Biochemist: The target is a thioesterase domain-containing protein from Sphingomonadales.

Target sequence: MAEGPWAGWSCWTDTAPGTFLDSAIGTSYSRSDAADRATVMLESRPSHANRLGLLHGGLLAAFADHAYFAALAAMGRPEQAAAVTVDLGMQYCGSGKIGPVLRAEVELLRETGRLMFLRLTVFQDDDLIAASNATVRKAPEARKPLSK

Starting binder: MDLDDVEGIRAYLRYRNKEYLLDIFDAGGYLIQVLRARPADSSDPEWRMIGFSAGPAPEKTVEEALERARRFLRRFGIDPDEAKIRIEVRKRQ

Modelled complex:
Amino acid sequence: MAEGPWAGWSCWTDTAPGTFLDSAIGTSYSRSDAADRATVMLESRPSHANRLGLLHGGLLAAFADHAYFAALAAMGRPEQAAAVTVDLGMQYCGSGKIGPVLRAEVELLRETGRLMFLRLTVFQDDDLIAASNATVRKAPEARKPLSK
Amino acid sequence: MDLDDVEGIRAYLRYRNKEYLLDIFDAGGYLIQVLRARPADSSDPEWRMIGFSAGPAPEKTVEEALERARRFLRRFGIDPDEAKIRIEVRKRQ
């Protein structure tokens, strides 16, 4: 973003209406911190709440899954938006609140020819909310048609 | 021009004291748009990613892809009707 509170952050936008990202998660903002590290931010909103008014565990898992791809784009791998999650682990470390921004700190641990291994931690301010790990199968780079 | 014949599109834009670089390409059946920015007339600033888009690609022609790109640019406050634009189309092969 060039202006506003997210100046200097990349925005994942142009999601088709009605997709899970558009309807359930919302807009995220990402920034590279290093070649193998990025931060992904999500503003929490009332629709992210469970029946107790706290962050839904399913939302946290969806945010973590999304954050890996947003982080990879920020780290200079935008084509990996077409990659697929092979596995996703979640540890729910604390209760999350509606209101504060979710901050995912993402690390690319290792990249091979076909796979990427990642981890992340989710905070709200200084509160640890969740930890995650994932394996991602890379998008095929040998096929680059702009249309079908 | 048929998008089936295109490997990628790159647009160079100058708008309100900034330069922008927009890359458009296919990955895994998704149309990827990567928007980078830097201050205008700088001798050595790095390009910084400011925006990203990935989604289904119903577009069949370069012209349709560029219309999608114009909508994307407006999301970042870039008026493509006022910007000075140079477009490079990299053909497949």

Every structure and binding outcome here is a computed prediction rather than a measurement.

The first round changes binder Ala27 to Asn and Ile32 to Tyr. Ala27, on strand 2, rests against target Glu79, while Ile32, on strand 3, grazes target Pro78 and Ala81. Is the binder improved?

Structural biologist: It appears not; predicted binding is far worse, so the starting design remains our reference. The variant has no reliable pose. Burying a polar asparagine or fitting in a bulky tyrosine could be the problem.

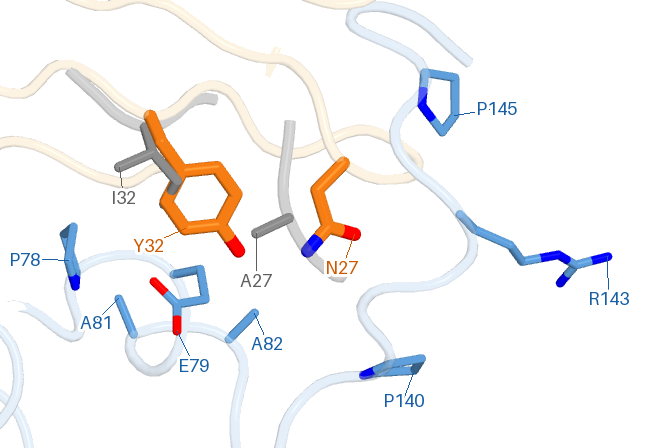
Ala27 to Asn and Ile32 to Tyr are overlaid on the earlier pose, with old side chains gray, new ones orange, and target residues, including Pro78, Glu79 and Ala81, blue. Each close-up shows one of several predicted models, with close polar atoms joined by dashes; the discussion ignores those that don't recur across predictions.

Biochemist: Binder Met49, on strand 4, touches target Ser10 and Ala73, and its backbone hydrogen-bonds to that serine. Is the binder worse after Met49 to Gln?

Structural biologist: No, it's predicted to bind better, and becomes the reference. The glutamine side chain hydrogen-bonds to target Ser10, whose hydroxyl probably suits an amide better than it suits methionine. The binder also gains hydrogen bonds from its Gly51 backbone to target Ser10 and from its Lys18 to the target's Ala2 backbone.

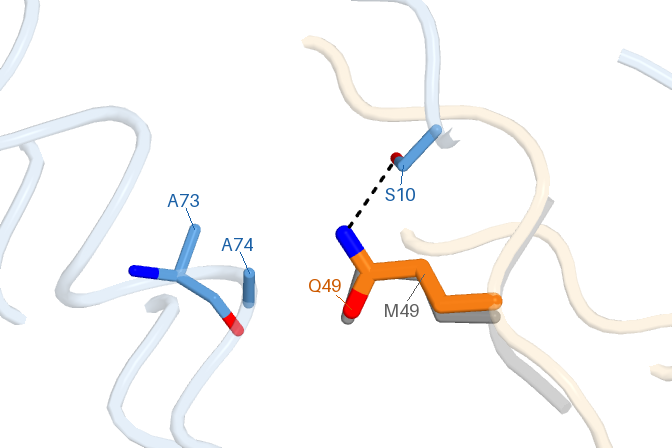
Met49 to Gln is shown beside target Ser10, Ala73 and Ala74.

Biochemist: Binder Arg10, on strand 1, brushes target Leu146 and Ser147, and binder Phe25, on strand 2, lies against target Pro78, Glu79 and Pro145. With Arg10 to Met and Phe25 to Val, does it bind more tightly than the reference?

Structural biologist: No, far less tightly in the prediction, so neither is kept. No dependable pose emerges. Valine may be too short to replace the aromatic ring, though losing the arginine could also matter.

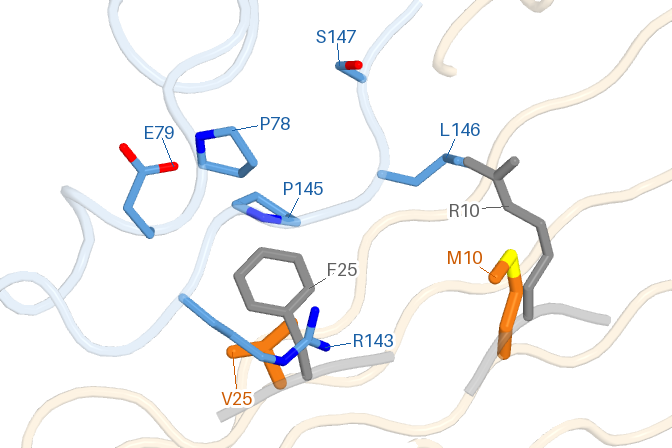
Phe25 to Val and Arg10 to Met appear with target Pro78, Glu79 and Leu146.

Biochemist: Binder Arg36, on strand 3, has no lasting target contact, while Arg90, on strand 5, hydrogen-bonds to the target backbone at Lys144 and Pro145. Assume we introduce Arg36 to Lys and Arg90 to Lys. Is binding predicted to drop?

Structural biologist: No, it's predicted to stay about level, and the reference stands. Lys90 leans on target Leu146 instead, and binder Gly51 loses its bond to target Ser10. The arginine's hydrogen bonds seem dispensable, at least with the charge preserved.

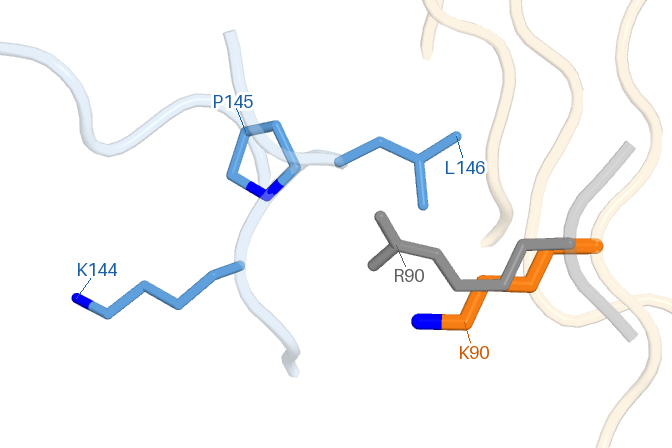
Arg90 to Lys is shown near target Lys144, Pro145 and Leu146.

Biochemist: Binder Ser53, on strand 4, touches and hydrogen-bonds to target Asp14. Relative to the reference, is the Ser53 to Arg variant tighter or looser?

Structural biologist: Looser, by prediction, so serine stays. Arginine forms a salt bridge with target Asp14 and hydrogen-bonds to its backbone, so the contacts don't explain the loss. Perhaps confining a long, flexible side chain costs more than it returns.

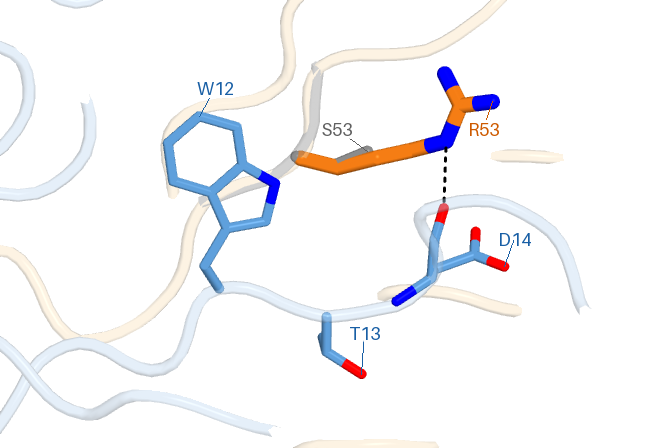
Ser53 to Arg appears beside target Trp12, Thr13 and Asp14.

Biochemist: Binder Lys18, on strand 2, bonds to the target's Ala2 backbone. Binder Ile50, on strand 4, touches target Met1 and pairs backbone to backbone with Met1 and Cys11. Do Lys18 to Leu and Ile50 to Val improve the binder?

Structural biologist: It appears not; predicted binding hardly changes, and neither is adopted. Leu18 only skims target Ala2, while Val50 preserves the isoleucine's contacts. Valine is likewise branched and comfortable in a strand, which probably makes it an adequate replacement.

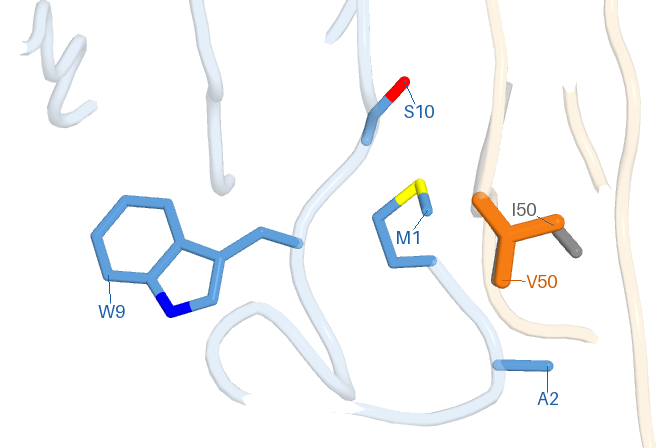
Ile50 to Val is shown with target Met1, Ala2, Trp9 and Ser10.

Biochemist: Binder Phe52, on strand 4, pairs with the backbone of target Cys11 and nestles against target Trp12, Ala73, Pro78 and Ala81. Is the binder worse after Phe52 to Val?

Structural biologist: No, it's predicted to bind about the same, and phenylalanine stays. Valine loses target Pro78 and Ala81 but adds backbone pairing with target Thr13, and binder Arg48 bonds to the target's Gly8 backbone. Those bonds may offset the lost ring.

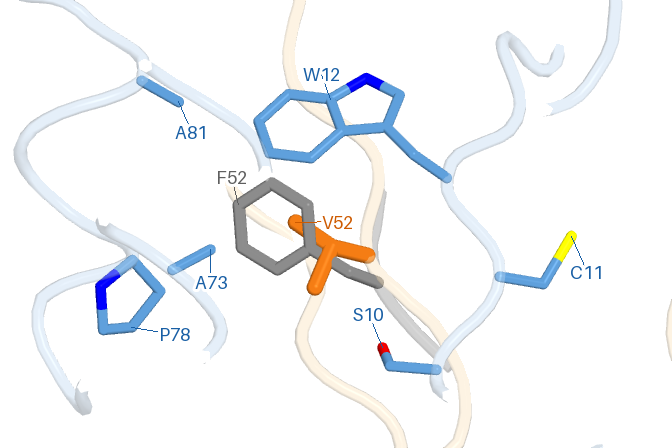
Phe52 to Val appears among target Cys11, Trp12, Ala73 and Pro78.

Biochemist: Binder Gln49 touches and hydrogen-bonds to target Ser10. Does the Gln49 to Gly variant bind more tightly than the reference?

Structural biologist: No, less tightly as modelled, so glutamine remains. Glycine offers target Ser10 only a backbone bond, and the bonds from binder Lys18 and Gly51 disappear. Losing the amide probably hurts, and glycine may also loosen the strand.

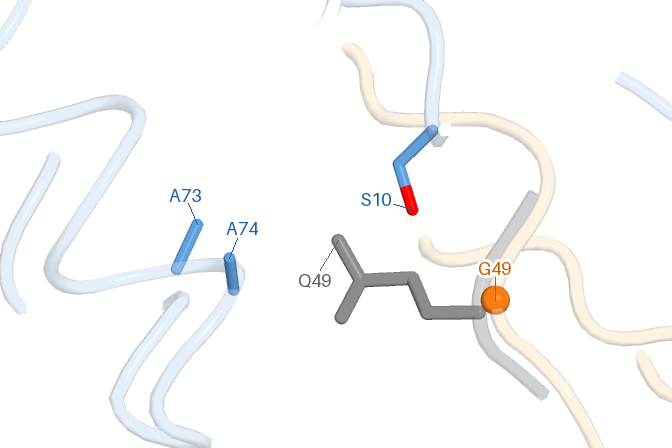
Gln49 to Gly is shown beside target Ser10, Ala73 and Ala74.

Biochemist: Binder Arg48, on strand 4, rests on target Gly8. Assume we introduce Arg48 to Val. Is binding predicted to drop?

Structural biologist: No, it's predicted to stay roughly level, leaving the reference unchanged. Valine also rests on target Gly8, suggesting that this contact needs neither length nor charge.

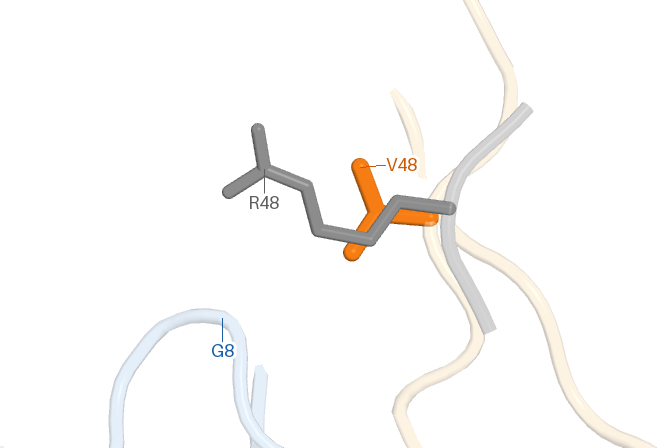
Arg48 to Val appears next to target Gly8.

Biochemist: Binder Asp26, on strand 2, grazes target Ala142, and binder Phe76, in the helix, sits against target Met1 and Cys11. With Asp26 to Glu and Phe76 to Leu, is binding tighter or looser?

Structural biologist: Tighter, by prediction, and both enter the reference. Leu76 touches target Thr13 and pairs backbone to backbone with target Ala2, while Glu26 just brushes target Arg143. Binder Ile50 gains contact with target Gly8, though binder Lys18 and Arg75 lose hydrogen bonds. The smaller leucine may help the helix settle, but the two effects can't be separated.

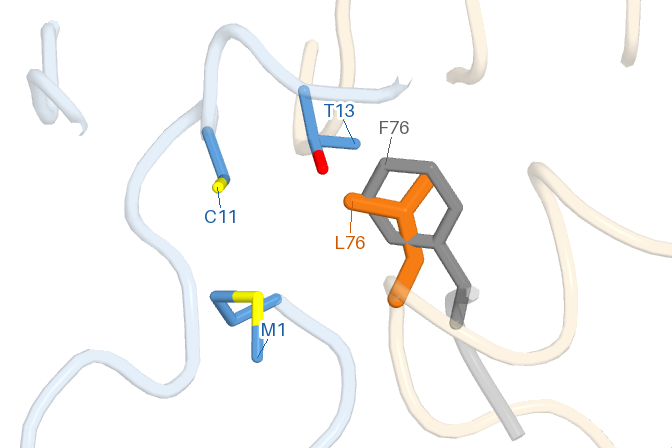
Phe76 to Leu is shown with target Met1, Cys11 and Thr13.

Biochemist: Binder Ala27 touches target Glu79, and binder Tyr30, on strand 3, covers target Ala81 and Ala82. Is the binder improved by Ala27 to Val and Tyr30 to Ile?

Structural biologist: It appears so; predicted binding improves, making this the reference. Val27 reaches target Glu79, Ala82, Glu141 and Ala142, and Ile30 keeps target Ala82. Binder Ile32 and Ala54 now meet target Glu79 and Trp12, respectively. Together, the two branched, nonpolar side chains probably fit this surface more closely.

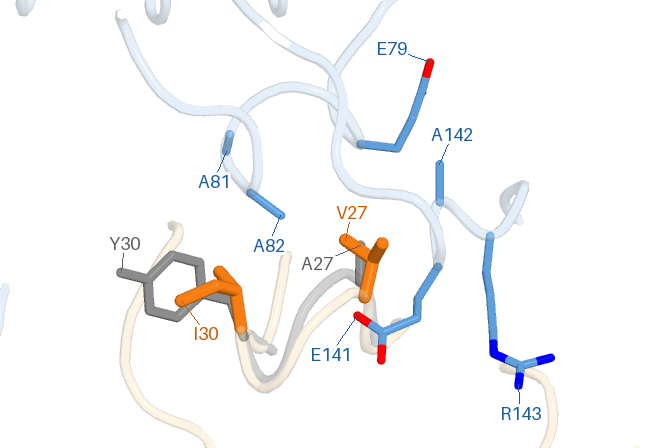
Ala27 to Val and Tyr30 to Ile appear with target Glu79, Ala82, Glu141 and Ala142.

Biochemist: On binder strand 4, the Gly51 backbone bonds to target Ser10, and Ser53 now bonds to the target's Thr13 backbone. Is the binder worse after Gly51 to Ser and Ser53 to Ile?

Structural biologist: Yes, it's predicted to bind far worse, and both are discarded. Ser51 only skims the target, while Ile53 touches target Thr13, Asp14 and Thr15 without hydrogen bonding. Binder Phe25, Gln33 and Gln49 lose contacts too, suggesting that added bulk disturbs the paired strands.

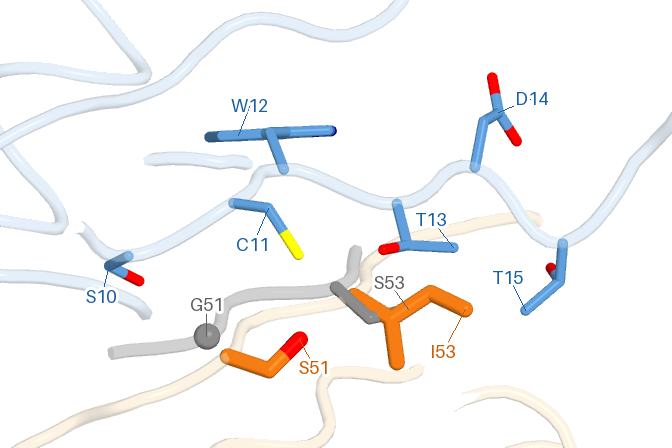
Gly51 to Ser and Ser53 to Ile are shown along target Ser10 through Thr15.

Biochemist: Binder Val27 contacts the patch around target Glu79 and Ala82, while binder Phe52 lies on target Trp12 and pairs with target Cys11 and Thr13. With Val27 to Gln and Phe52 to Pro, does it bind more tightly?

Structural biologist: No, far less tightly in the prediction, so the reference holds. There's no trustworthy pose to inspect. Proline lacks the backbone hydrogen used in strand pairing, making it a plausible cause, but the longer, polar glutamine may contribute.

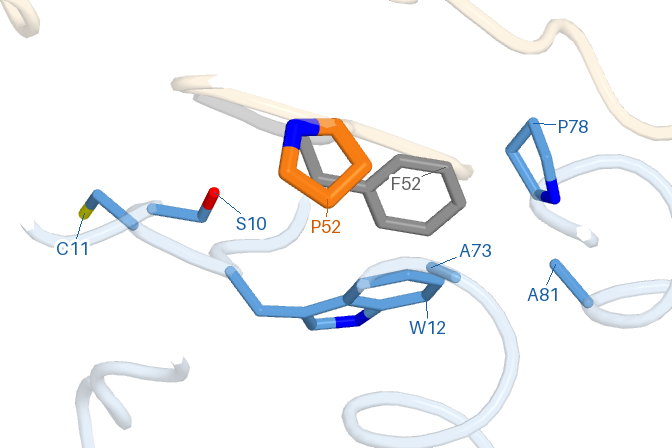
Phe52 to Pro appears among target Cys11, Trp12, Ala73 and Pro78.

Biochemist: Binder Val27 has target Glu79 and Glu141 among its neighbors, and binder Phe72, in the helix, touches target Thr13 and Asp14. Assume Val27 to Glu and Phe72 to Tyr. Is binding predicted to drop?

Structural biologist: Yes, it's predicted to drop sharply, and neither is kept. Glu27 retains only target Ala82, and Tyr72 shifts to target Thr15. Binder Arg75 regains a bond to target Thr13, but binder Gln33 and Arg68 lose their hydrogen bond and salt bridge to target Asp14. Repulsion between glutamates is plausible, as is disruption by the new hydroxyl.

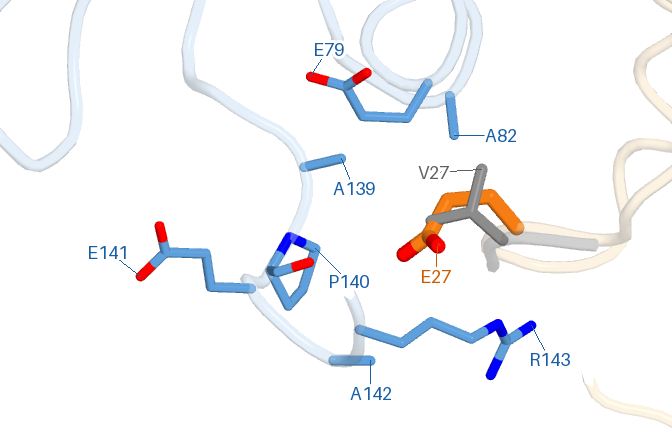
Val27 to Glu is shown near target Glu79, Ala82 and Glu141.

Biochemist: Binder Gln49 bonds to target Ser10, while binder Ile50 touches target Met1, Ala2 and Gly8 alongside its backbone pairing. Do Gln49 to Asn and Ile50 to Gln make binding tighter or looser?

Structural biologist: Looser, as modelled, so we keep the reference. Asn49 loses the hydrogen bond, perhaps because it's too short. Gln50 still bonds to target Met1 and Cys11 but loses the nonpolar packing, and contacts shift around binder Phe25, Phe52 and Arg68. Either substitution could be responsible.

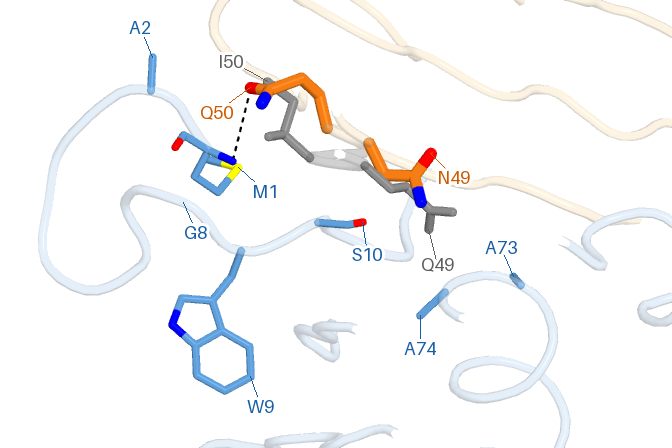
Gln49 to Asn and Ile50 to Gln appear with target Met1, Ala2, Gly8 and Ser10.

Biochemist: Binder Phe25 lies against target Pro78 and Glu79, and binder Ser53 bonds to the target's Thr13 backbone. Is the binder improved by Phe25 to Asp and Ser53 to Asn?

Structural biologist: It appears not; predicted binding worsens, and neither carries forward. Asp25 merely grazes target Arg143. Asn53 bonds to the target backbone at Thr13 and Asp14, but binder Gln33 and Arg68 lose hold of that aspartate. Both the lost aromatic packing and this rearrangement may contribute.

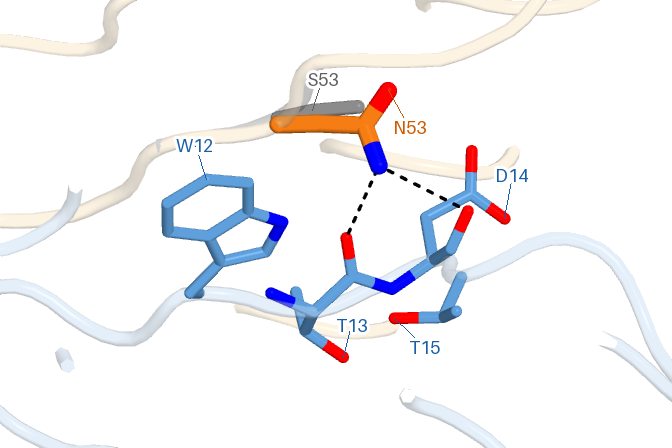
Ser53 to Asn is shown beside target Thr13, Asp14 and Thr15.

Biochemist: Which design comes out best overall?

Structural biologist: The one carrying Asp26 to Glu, Ala27 to Val, Tyr30 to Ile, Met49 to Gln and Phe76 to Leu. It's predicted to bind far better than the start, with a confidently modelled interface.

Its sequence: MDLDDVEGIRAYLRYRNKEYLLDIFEVGGILIQVLRARPADSSDPEWRQIGFSAGPAPEKTVEEALERARRFLRRLGIDPDEAKIRIEVRKRQ

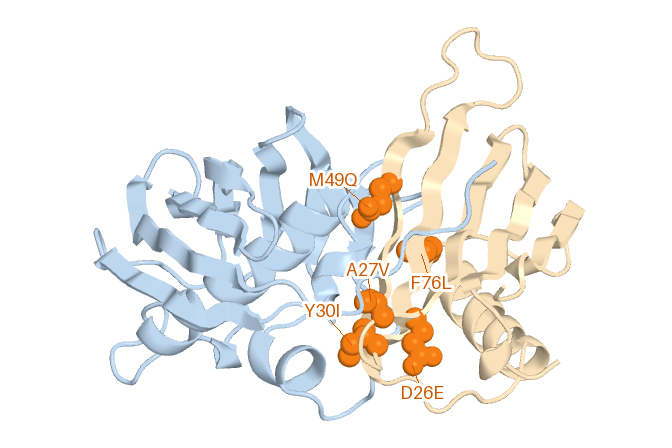
The whole final complex shows the target in pale blue and the binder in pale orange, with side chains that differ from the start as orange spheres.

Biochemist: What does this target want from a binder?

Structural biologist: The predictions favor a binder strand that pairs with the target backbone at Met1, Cys11 and Thr13. Along it, they favor Gln49 for reaching target Ser10, nonpolar residues at 50 and 52, where valine also serves, and small residues such as Gly51 and Ser53.

They also favor nonpolar packing by binder Phe25, Val27, Ile30, Ile32 and Val34 around target Pro78, Glu79 and Ala82. In the best model, binder Phe72 and Leu76 cover target Thr13, while binder Gln33 and Arg68 hold target Asp14. Binder positions 18, 36, 48 and 90 tolerate the substitutions tried.

The predictions argue against glycine at binder position 49 and arginine at 53. With less certainty, because these come in pairs, they also disfavor polar or acidic residues at 27, losing the ring at 25, added bulk at 32 or 51, and proline at 52.